The target is an AlpA family transcriptional regulator from Vibrio, and the sequence used here may be just one domain of the protein. The binder is a nanobody (VHH) of 119 residues.

Target sequence: MFTKHQISEILSISEGTIAKLPNFPEKIDSPYLSNLVLYKKDDVFTWLCNVINTREGCKHYQGEIEKERVIRLSELTGILNVSKSHIYAQIEKSNLPRPIKLGKRASGWLLSEINDTLLQSGLDEIA

Starting nanobody: QVQLVESGGGLVQAGGSLRLSCAASGSKYIIGIMGWYRQAPGKQRELVAAISRRGRTEYADSVKGRFTISRDNAKNTVYLQMNSLKPGDTAVYYCNLYRYLFGEEENYWGQGTQVTVSS

Backbone model:
Amino acid sequence: MFTKHQISEILSISEGTIAKLPNFPEKIDSPYLSNLVLYKKDDVFTWLCNVINTREGCKHYQGEIEKERVIRLSELTGILNVSKSHIYAQIEKSNLPRPIKLGKRASGWLLSEINDTLLQSGLDEIA
Amino acid sequence: QVQLVESGGGLVQAGGSLRLSCAASGSKYIIGIMGWYRQAPGKQRELVAAISRRGRTEYADSVKGRFTISRDNAKNTVYLQMNSLKPGDTAVYYCNLYRYLFGEEENYWGQGTQVTVSS
């Protein structure tokens, strides 16, 4: 089971944004913990795999979905210490994949995609 | 933007020990090789020790067996344990972050911390 907070950490979004995500799994209300909203882990992972596999030009996802985290553009600029425009230039050069779209204003990269980019440059992974 | 802040320098008698720390900020993950350089008066800055994110290390011959570099990626901090210090180790010690990414070479430097070894 995932809490809203755990989902927000995995997807790098606010808890309020979760309800706005297209086709996101239904919540589970606890009959004994009235303030607790939960989601089945397998449902969340299936949803994320579907989002990844819907991205044009993406191969069928075969990674370890349980180890993934979404890295948003602003975090990526900090990790790579480059401007947003530099990141877009690297996408155009095919040095970085296009971001996955979680929702209308929520897109980013998988941790595994950033690690692959680093490894191809001779740098160590971040996780 | 990545910033590096050193601490732990000071005055120590020959044969003594010091531990330098360098905290990196500006990102959740600090990508690249971190290390320590030193510069004595009238000399060029020289590599002391370097460590990759995975923990692969390099040392200058003059410090092998006496100095140990380590890295805590959760705290974005690199450490230099300096044992069996000699007067010749007296220098300003600088933290460095180096990487080569997307065809660009990047170096970041701290402000430096003074280490003085008295005989």

The site combines helical residues of the target (E75, G78 to L80, H86, Q90, T117, L118 and S121) with loop residues (R69, N81, V82, N95 and the C-terminal tail, L123 to A127). Numbering runs sequentially along each chain and follows no antibody scheme.

Binding was never measured: every structure and effect described here comes from structure prediction. A script chooses the changes, always in the nanobody, and each candidate is built on and compared with the best design so far, called the template. The first template is the starting nanobody, which cannot be placed on the target with confidence.

## Candidate 1: Y29→W

Y29 in CDR1 becomes a larger aromatic residue. With the template's placement uncertain, the tyrosine has no reliable contacts to describe.

The change is predicted to be neutral. The candidate is no easier to place, so it says little about what this position prefers, and the template stays.

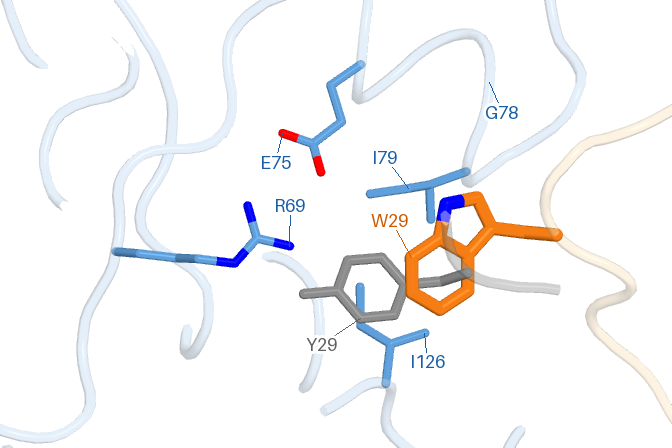
Y29→W near target R69, E75, G78, I79 and I126, with the old side chain in gray, the new one in orange and target residues in blue. Dashes in these pictures mark polar contacts in a single prediction; a bond that most other predictions lack is treated as absent in the text.

## Candidate 2: R99→Y

In CDR3, the flexible, positively charged R99, also without reliable contacts, gives way to tyrosine.

This is predicted to be beneficial, and the nanobody now takes a defined position. Y99 hydrogen-bonds to the backbone of target L80 and rests against target L123. Tyrosine probably suits this spot because it offers a ring to the leucine and a hydroxyl to the main chain. This candidate becomes the template.

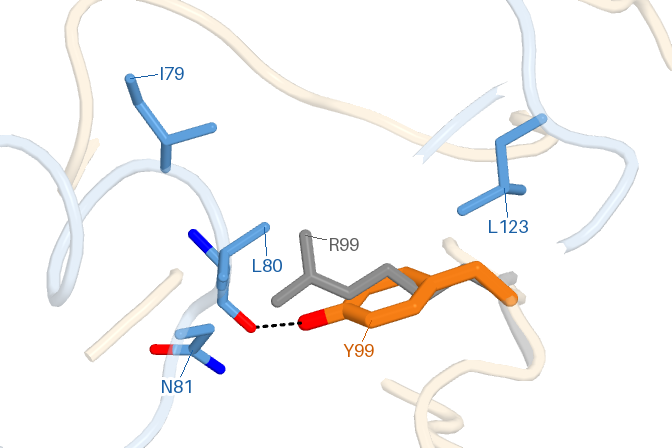
R99→Y with target I79, L80, N81 and L123.

## Candidate 3: G32→N and R53→G

G32 in CDR1 only grazes target L123. R53 in CDR2 lies along target D124 and I126, hydrogen-bonding to D124 through its own backbone and also to the backbone of E125.

The pair is predicted to be strongly deleterious, and the defined placement disappears. Removing the arginine may loosen the hold on the tail, or asparagine may crowd a space that glycine fits. The two effects cannot be separated, and neither change is kept.

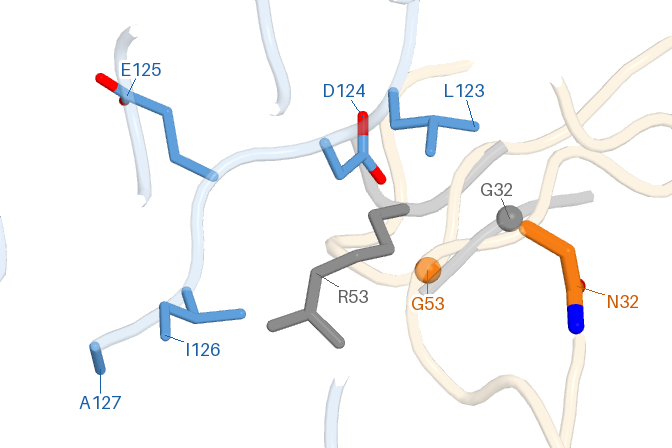
R53→G and G32→N beside target L123, D124, E125, I126 and A127.

## Candidate 4: S27→G and K28→Y

Both positions are in CDR1. S27 touches target G78 and hydrogen-bonds to its backbone, while K28 sits near another positive charge, target R69.

Together the changes are predicted to be strongly deleterious, leaving no trustworthy binding geometry. Any relief from charge repulsion seems outweighed, perhaps because a flexible glycine and a bulky tyrosine reshape the loop. The template is unchanged.

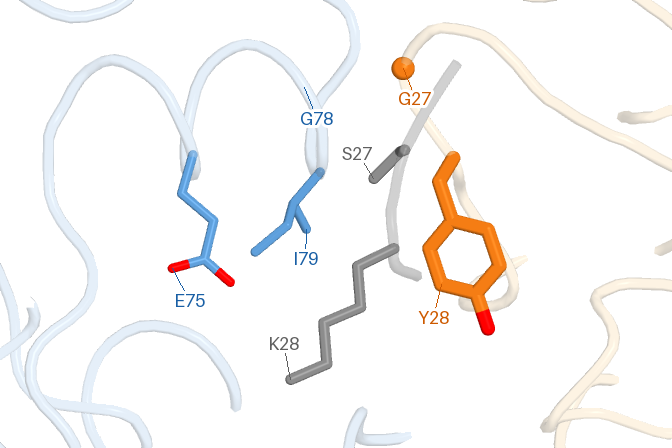
S27→G and K28→Y laid onto the earlier design's pose, with target E75, G78 and I79.

## Candidate 5: R54→K and Y108→F

R54 in CDR2 contacts target D124, hydrogen-bonds to it through the backbone, and forms a salt bridge with E125. Y108 in CDR3 hydrogen-bonds to target N81.

These conservative changes are predicted to be beneficial. K54 keeps the D124 contacts but not the salt bridge, and F108 leans against N81 in place of the hydrogen bond. Elsewhere, the nanobody's R56 gains a salt bridge with target D124, and S27 loses its bond to target G78. A better seating around D124 may explain the gain, though neither change can take the credit alone. Both enter the template.

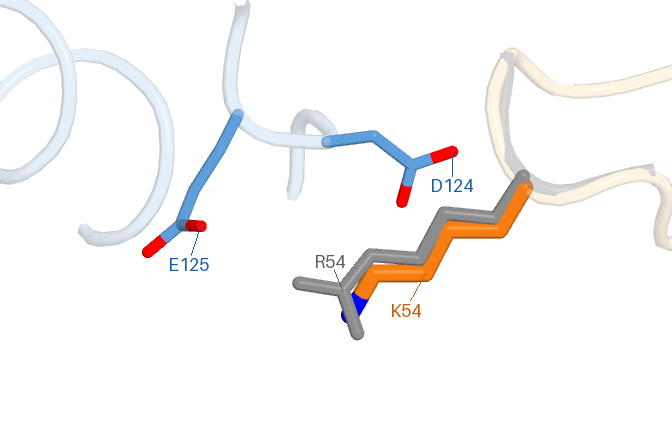
R54→K next to target D124 and E125.

## Candidate 6: K54→R and Y99→R

Two positions return to their starting arginine. In the template, K54 holds target D124, and Y99 links the backbone of target L80 with L123.

The double reversal is predicted to be strongly deleterious, and the nanobody can no longer be placed reliably. Losing Y99 is the likelier cause, since its arrival first produced a defined complex while position 54 was still arginine. The template stands.

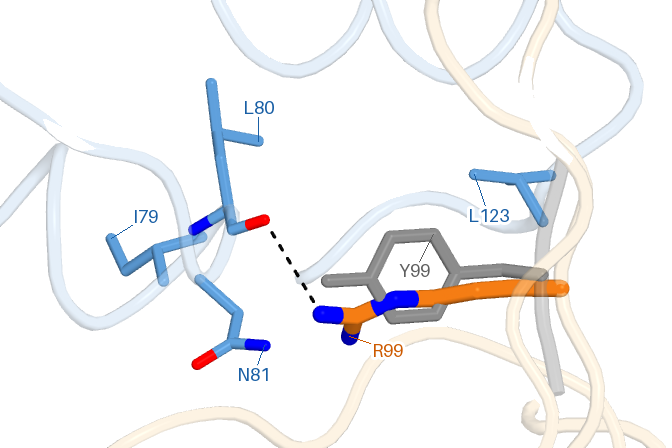
Y99→R among target I79, L80, N81 and L123.

## Candidate 7: Y29→W

Tryptophan is tried again, now in a template where Y29 lies against the hydrophobic target residues I79 and I126.

This time it is predicted to be strongly deleterious. W29 keeps both isoleucines and reaches target A127. The nanobody's S27 regains its bond to target G78 and K28 moves away from target R69, but S52 loses a hydrogen bond to target D124. The larger ring may shift the tail relative to CDR2. A change that is harmless in an unplaced design can matter once there is an interface to disturb. Y29 stays.

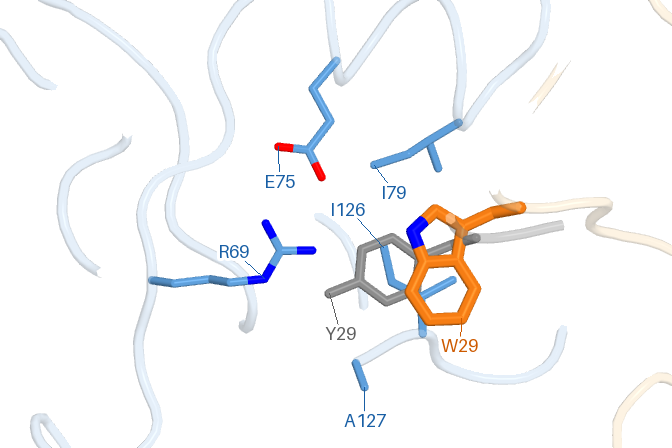
Y29→W with target R69, E75, I79, I126 and A127.

## Candidate 8: Y29→H

The same tyrosine, which touches target I79 and I126, is exchanged for a smaller, more polar ring.

Histidine is predicted to be deleterious. It still meets both isoleucines, and again S27 bonds to target G78 while K28 leaves target R69. It probably covers the hydrophobic pair less well than tyrosine does, and it is not adopted.

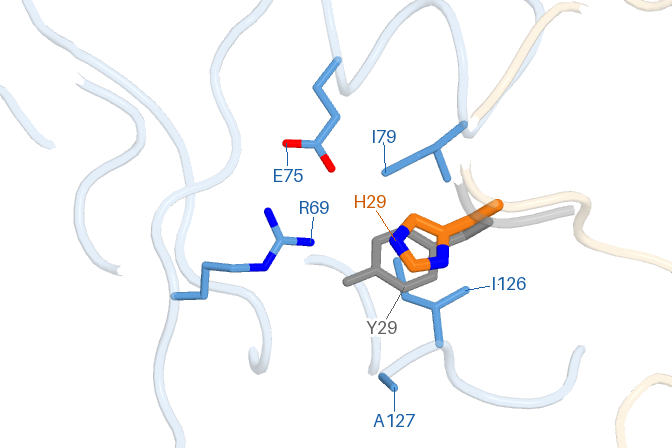
Y29→H with target R69, E75, I79, I126 and A127.

## Candidate 9: S52→N

S52 in CDR2 hydrogen-bonds to target D124. Asparagine can also donate hydrogen bonds, but is larger.

The change is predicted to be strongly deleterious. N52 hardly reaches D124, R56 loses its salt bridge to that residue, and R53 loses its bond to the backbone of target E125. New bonds from S27 and Y29 to the backbones of target G78 and A127 do not compensate. The arrangement around D124 appears to need a short side chain here, so serine remains.

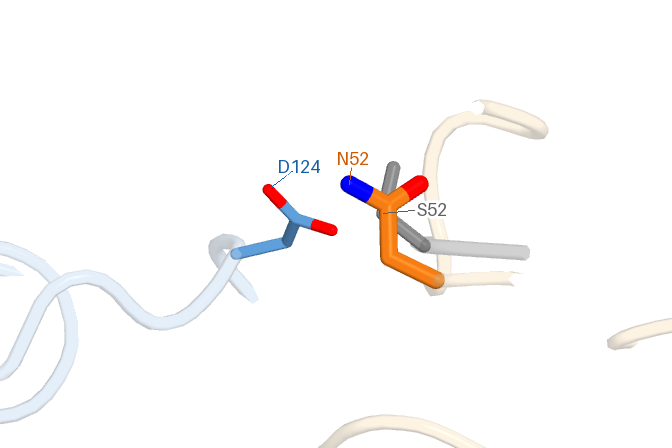
S52→N beside target D124.

## Candidate 10: Y99→R

Position 99 now reverts by itself, replacing the tyrosine that bonds to the backbone of target L80 and touches L123.

Even alone, the reversal is predicted to be strongly deleterious. R99 bonds to the backbones of target I79 and L80 but leaves L123. The nanobody's L101 picks up that leucine, and K54 gains a salt bridge with target E125. Extra polar contacts seem a poor substitute for a neutral ring in these hydrophobic surroundings. The template keeps Y99.

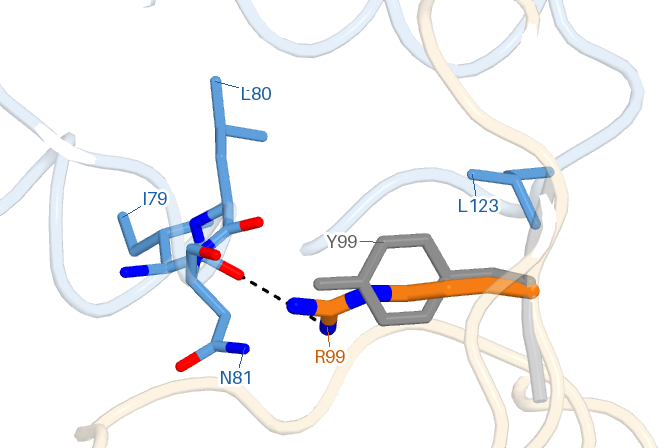
Y99→R with target I79, L80, N81 and L123.

## Candidate 11: Y99→L and F108→Q

Two CDR3 rings are replaced: Y99, which contacts target L80 and L123, and F108, which rests on target N81.

This combination is predicted to be strongly deleterious. L99 touches both leucines but has no hydroxyl for the backbone bond, and Q108 only brushes N81. The nanobody's S27 and I31 make new contacts with target I79. Hydrophobicity alone may be insufficient at 99, although the lost ring at 108 could also be responsible. Both changes are dropped.

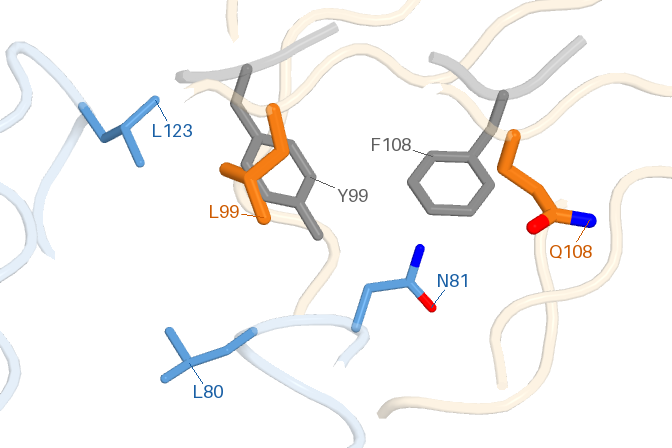
Y99→L and F108→Q near target L80, N81 and L123.

## Candidate 12: Y29→F

This change removes only the hydroxyl from the CDR1 ring that sits against target I79 and I126.

It is predicted to be deleterious. F29 retains both contacts and S27 bonds to target G78, but R56 loses its salt bridge to target D124 and F108 comes off target N81. The template's Y29 makes no steady hydrogen bond to the target, so the local contacts do not explain why the hydroxyl matters. Tyrosine is retained.

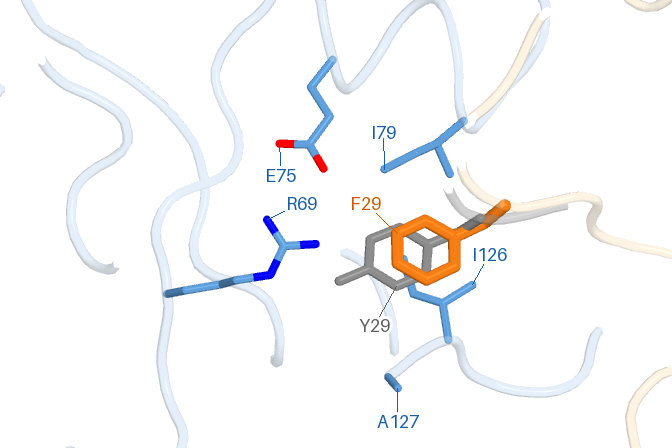
Y29→F with target R69, E75, I79, I126 and A127.

## Candidate 13: R56→Y and F102→Y

R56 in CDR2 forms the salt bridge with target D124. F102 in CDR3 nestles among target L80, Q90, N95 and T117.

The two tyrosines are predicted to be strongly deleterious. Y56 makes no lasting contact with the target, and Y102 keeps its other neighbors but loses L80. Meanwhile, Y29 bonds to the backbone of target A127 and I31 touches target I79. The missing charge pair or a displaced ring at 102 could each account for the result, and the template is unaltered.

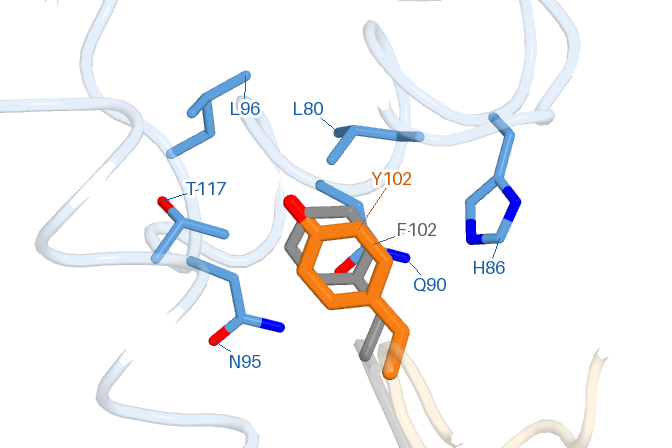
F102→Y among target L80, H86, Q90, N95, L96 and T117.

## Candidate 14: E106→F

E106 in CDR3 has no consistent contact with the target. Phenylalanine replaces its negative charge with a hydrophobic ring.

The exchange is predicted to be beneficial. F106 settles against target V82, and Y99 gains a hydrogen bond to target N81. An idle position now covers a nonpolar side chain, which probably helps steady the rest of CDR3. This is the new template.

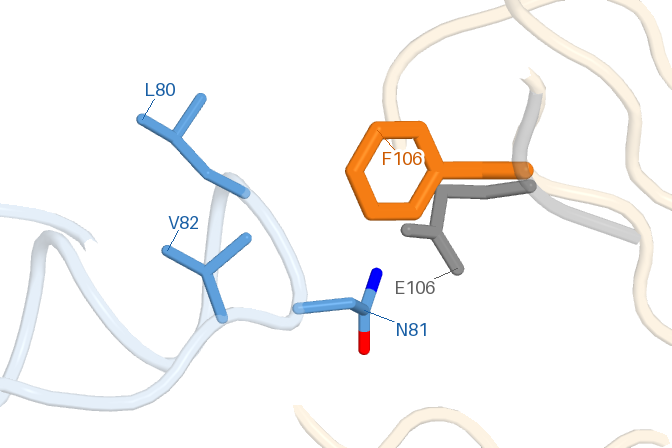
E106→F with target L80, N81 and V82.

## Candidate 15: L101→W

L101 in CDR3, which touches target L80, is enlarged to tryptophan.

The larger residue is predicted to be deleterious. W101 spreads over target L80, V82, H86, Q90 and T117, hydrogen-bonding to the last. The nanobody's F102 and E104 make new contacts with target H86, and K54 pairs with target E125. However, the framework residue V2 loses its hold on target N81, as does the hydrogen bond from Y99. The ring may win its broad contact by levering the nanobody away from N81. Leucine stays.

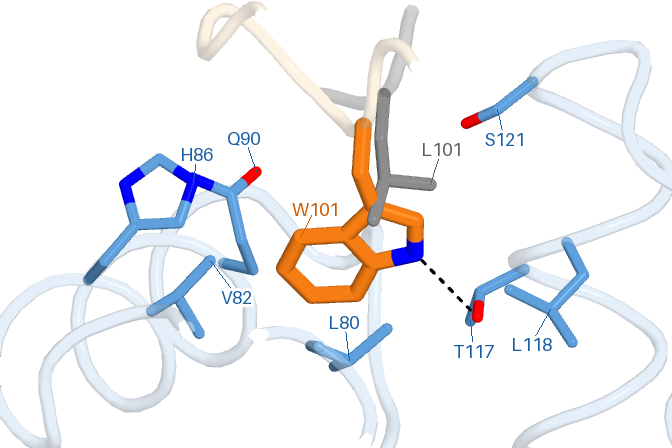
L101→W with target L80, V82, H86, Q90, T117, L118 and S121.

## Candidate 16: G32→F and F102→R

G32 in CDR1, in faint contact with target L123, gains a ring. F102 in CDR3, surrounded by target L80, Q90, N95 and T117, trades its ring for a charge.

The pair is predicted to be strongly deleterious, with no dependable placement left. Either crowding at 32 or an arginine in a partly hydrophobic niche could be the cause. Neither change is carried forward.

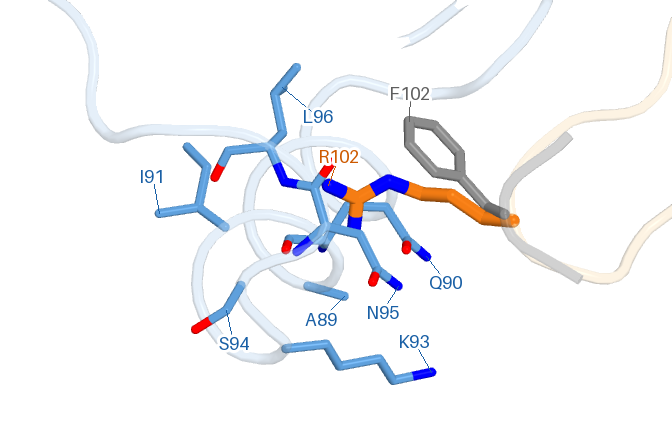
F102→R laid onto the earlier design's pose, with target A89, Q90, I91, K93, S94, N95 and L96.

## Candidate 17: Y99→R

Arginine is tried in the template containing F106, where Y99 bonds to target N81 as well as the L80 backbone and touches L123.

Once more it is predicted to be strongly deleterious. R99 keeps the L80 and L123 contacts but not the N81 bond, and V2 loses its backbone bond to N81 too. The nanobody's I31 slides from target L80 toward L123 and I126, and Y29 bonds to target R69. Since touching L123 does not rescue arginine, tyrosine's rigid, uncharged ring probably matters in itself. Y99 remains.

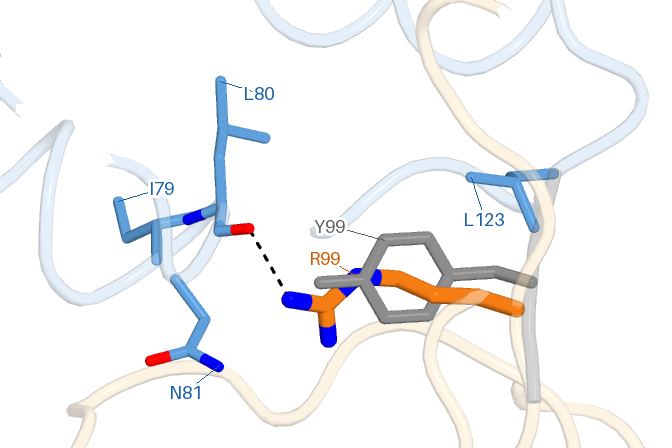
Y99→R beside target I79, L80, N81 and L123.

## Candidate 18: K54→G

K54 in CDR2 lies against target D124 and hydrogen-bonds to it through the backbone. Glycine removes the side chain entirely.

The change is predicted to be neutral. G54 loses the close contact but keeps the hydrogen bond, which suggests that this position works mainly through its main chain. With nothing gained, the template keeps lysine.

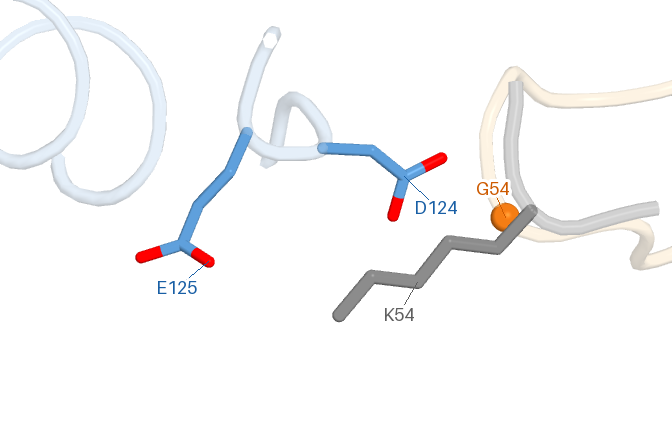
K54→G next to target D124 and E125.

## The best design

Candidate 14 is the best overall, carrying R54→K, R99→Y, E106→F and Y108→F. It is predicted to be a large improvement on the starting nanobody, although its modelled interface is only moderately confident.

Final nanobody: QVQLVESGGGLVQAGGSLRLSCAASGSKYIIGIMGWYRQAPGKQRELVAAISRKGRTEYADSVKGRFTISRDNAKNTVYLQMNSLKPGDTAVYYCNLYYYLFGEEFNFWGQGTQVTVSS

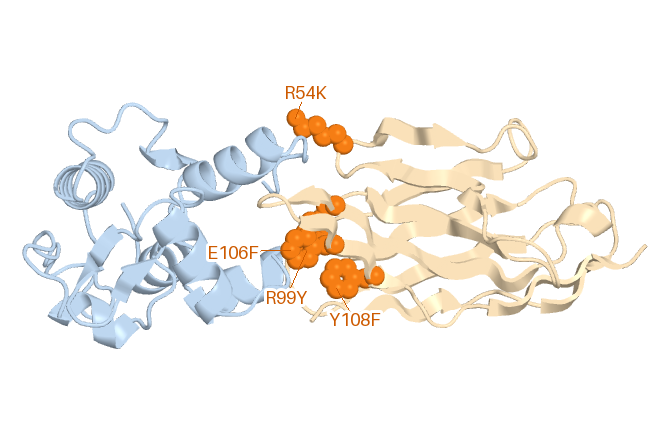
The whole final complex, with the target in pale blue, the nanobody in pale orange and the side chains that differ from the start as orange spheres.

## What the target wants

The predictions favor a binder that holds both the target's I79 to V82 stretch and its C-terminal tail. Nanobody position 99 joins the two and is best served by tyrosine, which touches L123 and hydrogen-bonds to N81 and the L80 backbone. Around it, the favored side chains are hydrophobic: phenylalanine at 106 for V82, leucine at 101 for L80, and tyrosine at 29 for I79 and I126. The modelled interface also uses I31, F102 and F108, with V2 on target N81 and E104 on target H86, though no change tests these individually.

At the tail, the predictions favor a polar cradle for target D124, made of a small serine at 52, backbone hydrogen bonds from 53 and 54, and probably the arginines at 53 and 56. The side chain at 54 appears dispensable.

They disfavor arginine at 99, asparagine at 52, tryptophan at 101, and tryptophan, histidine or phenylalanine at 29. Larger residues at 32 and replacements of F102 are suspect, but appear only in paired changes. Above all, they disfavor new contacts that come at the expense of the hold on target N81 or D124.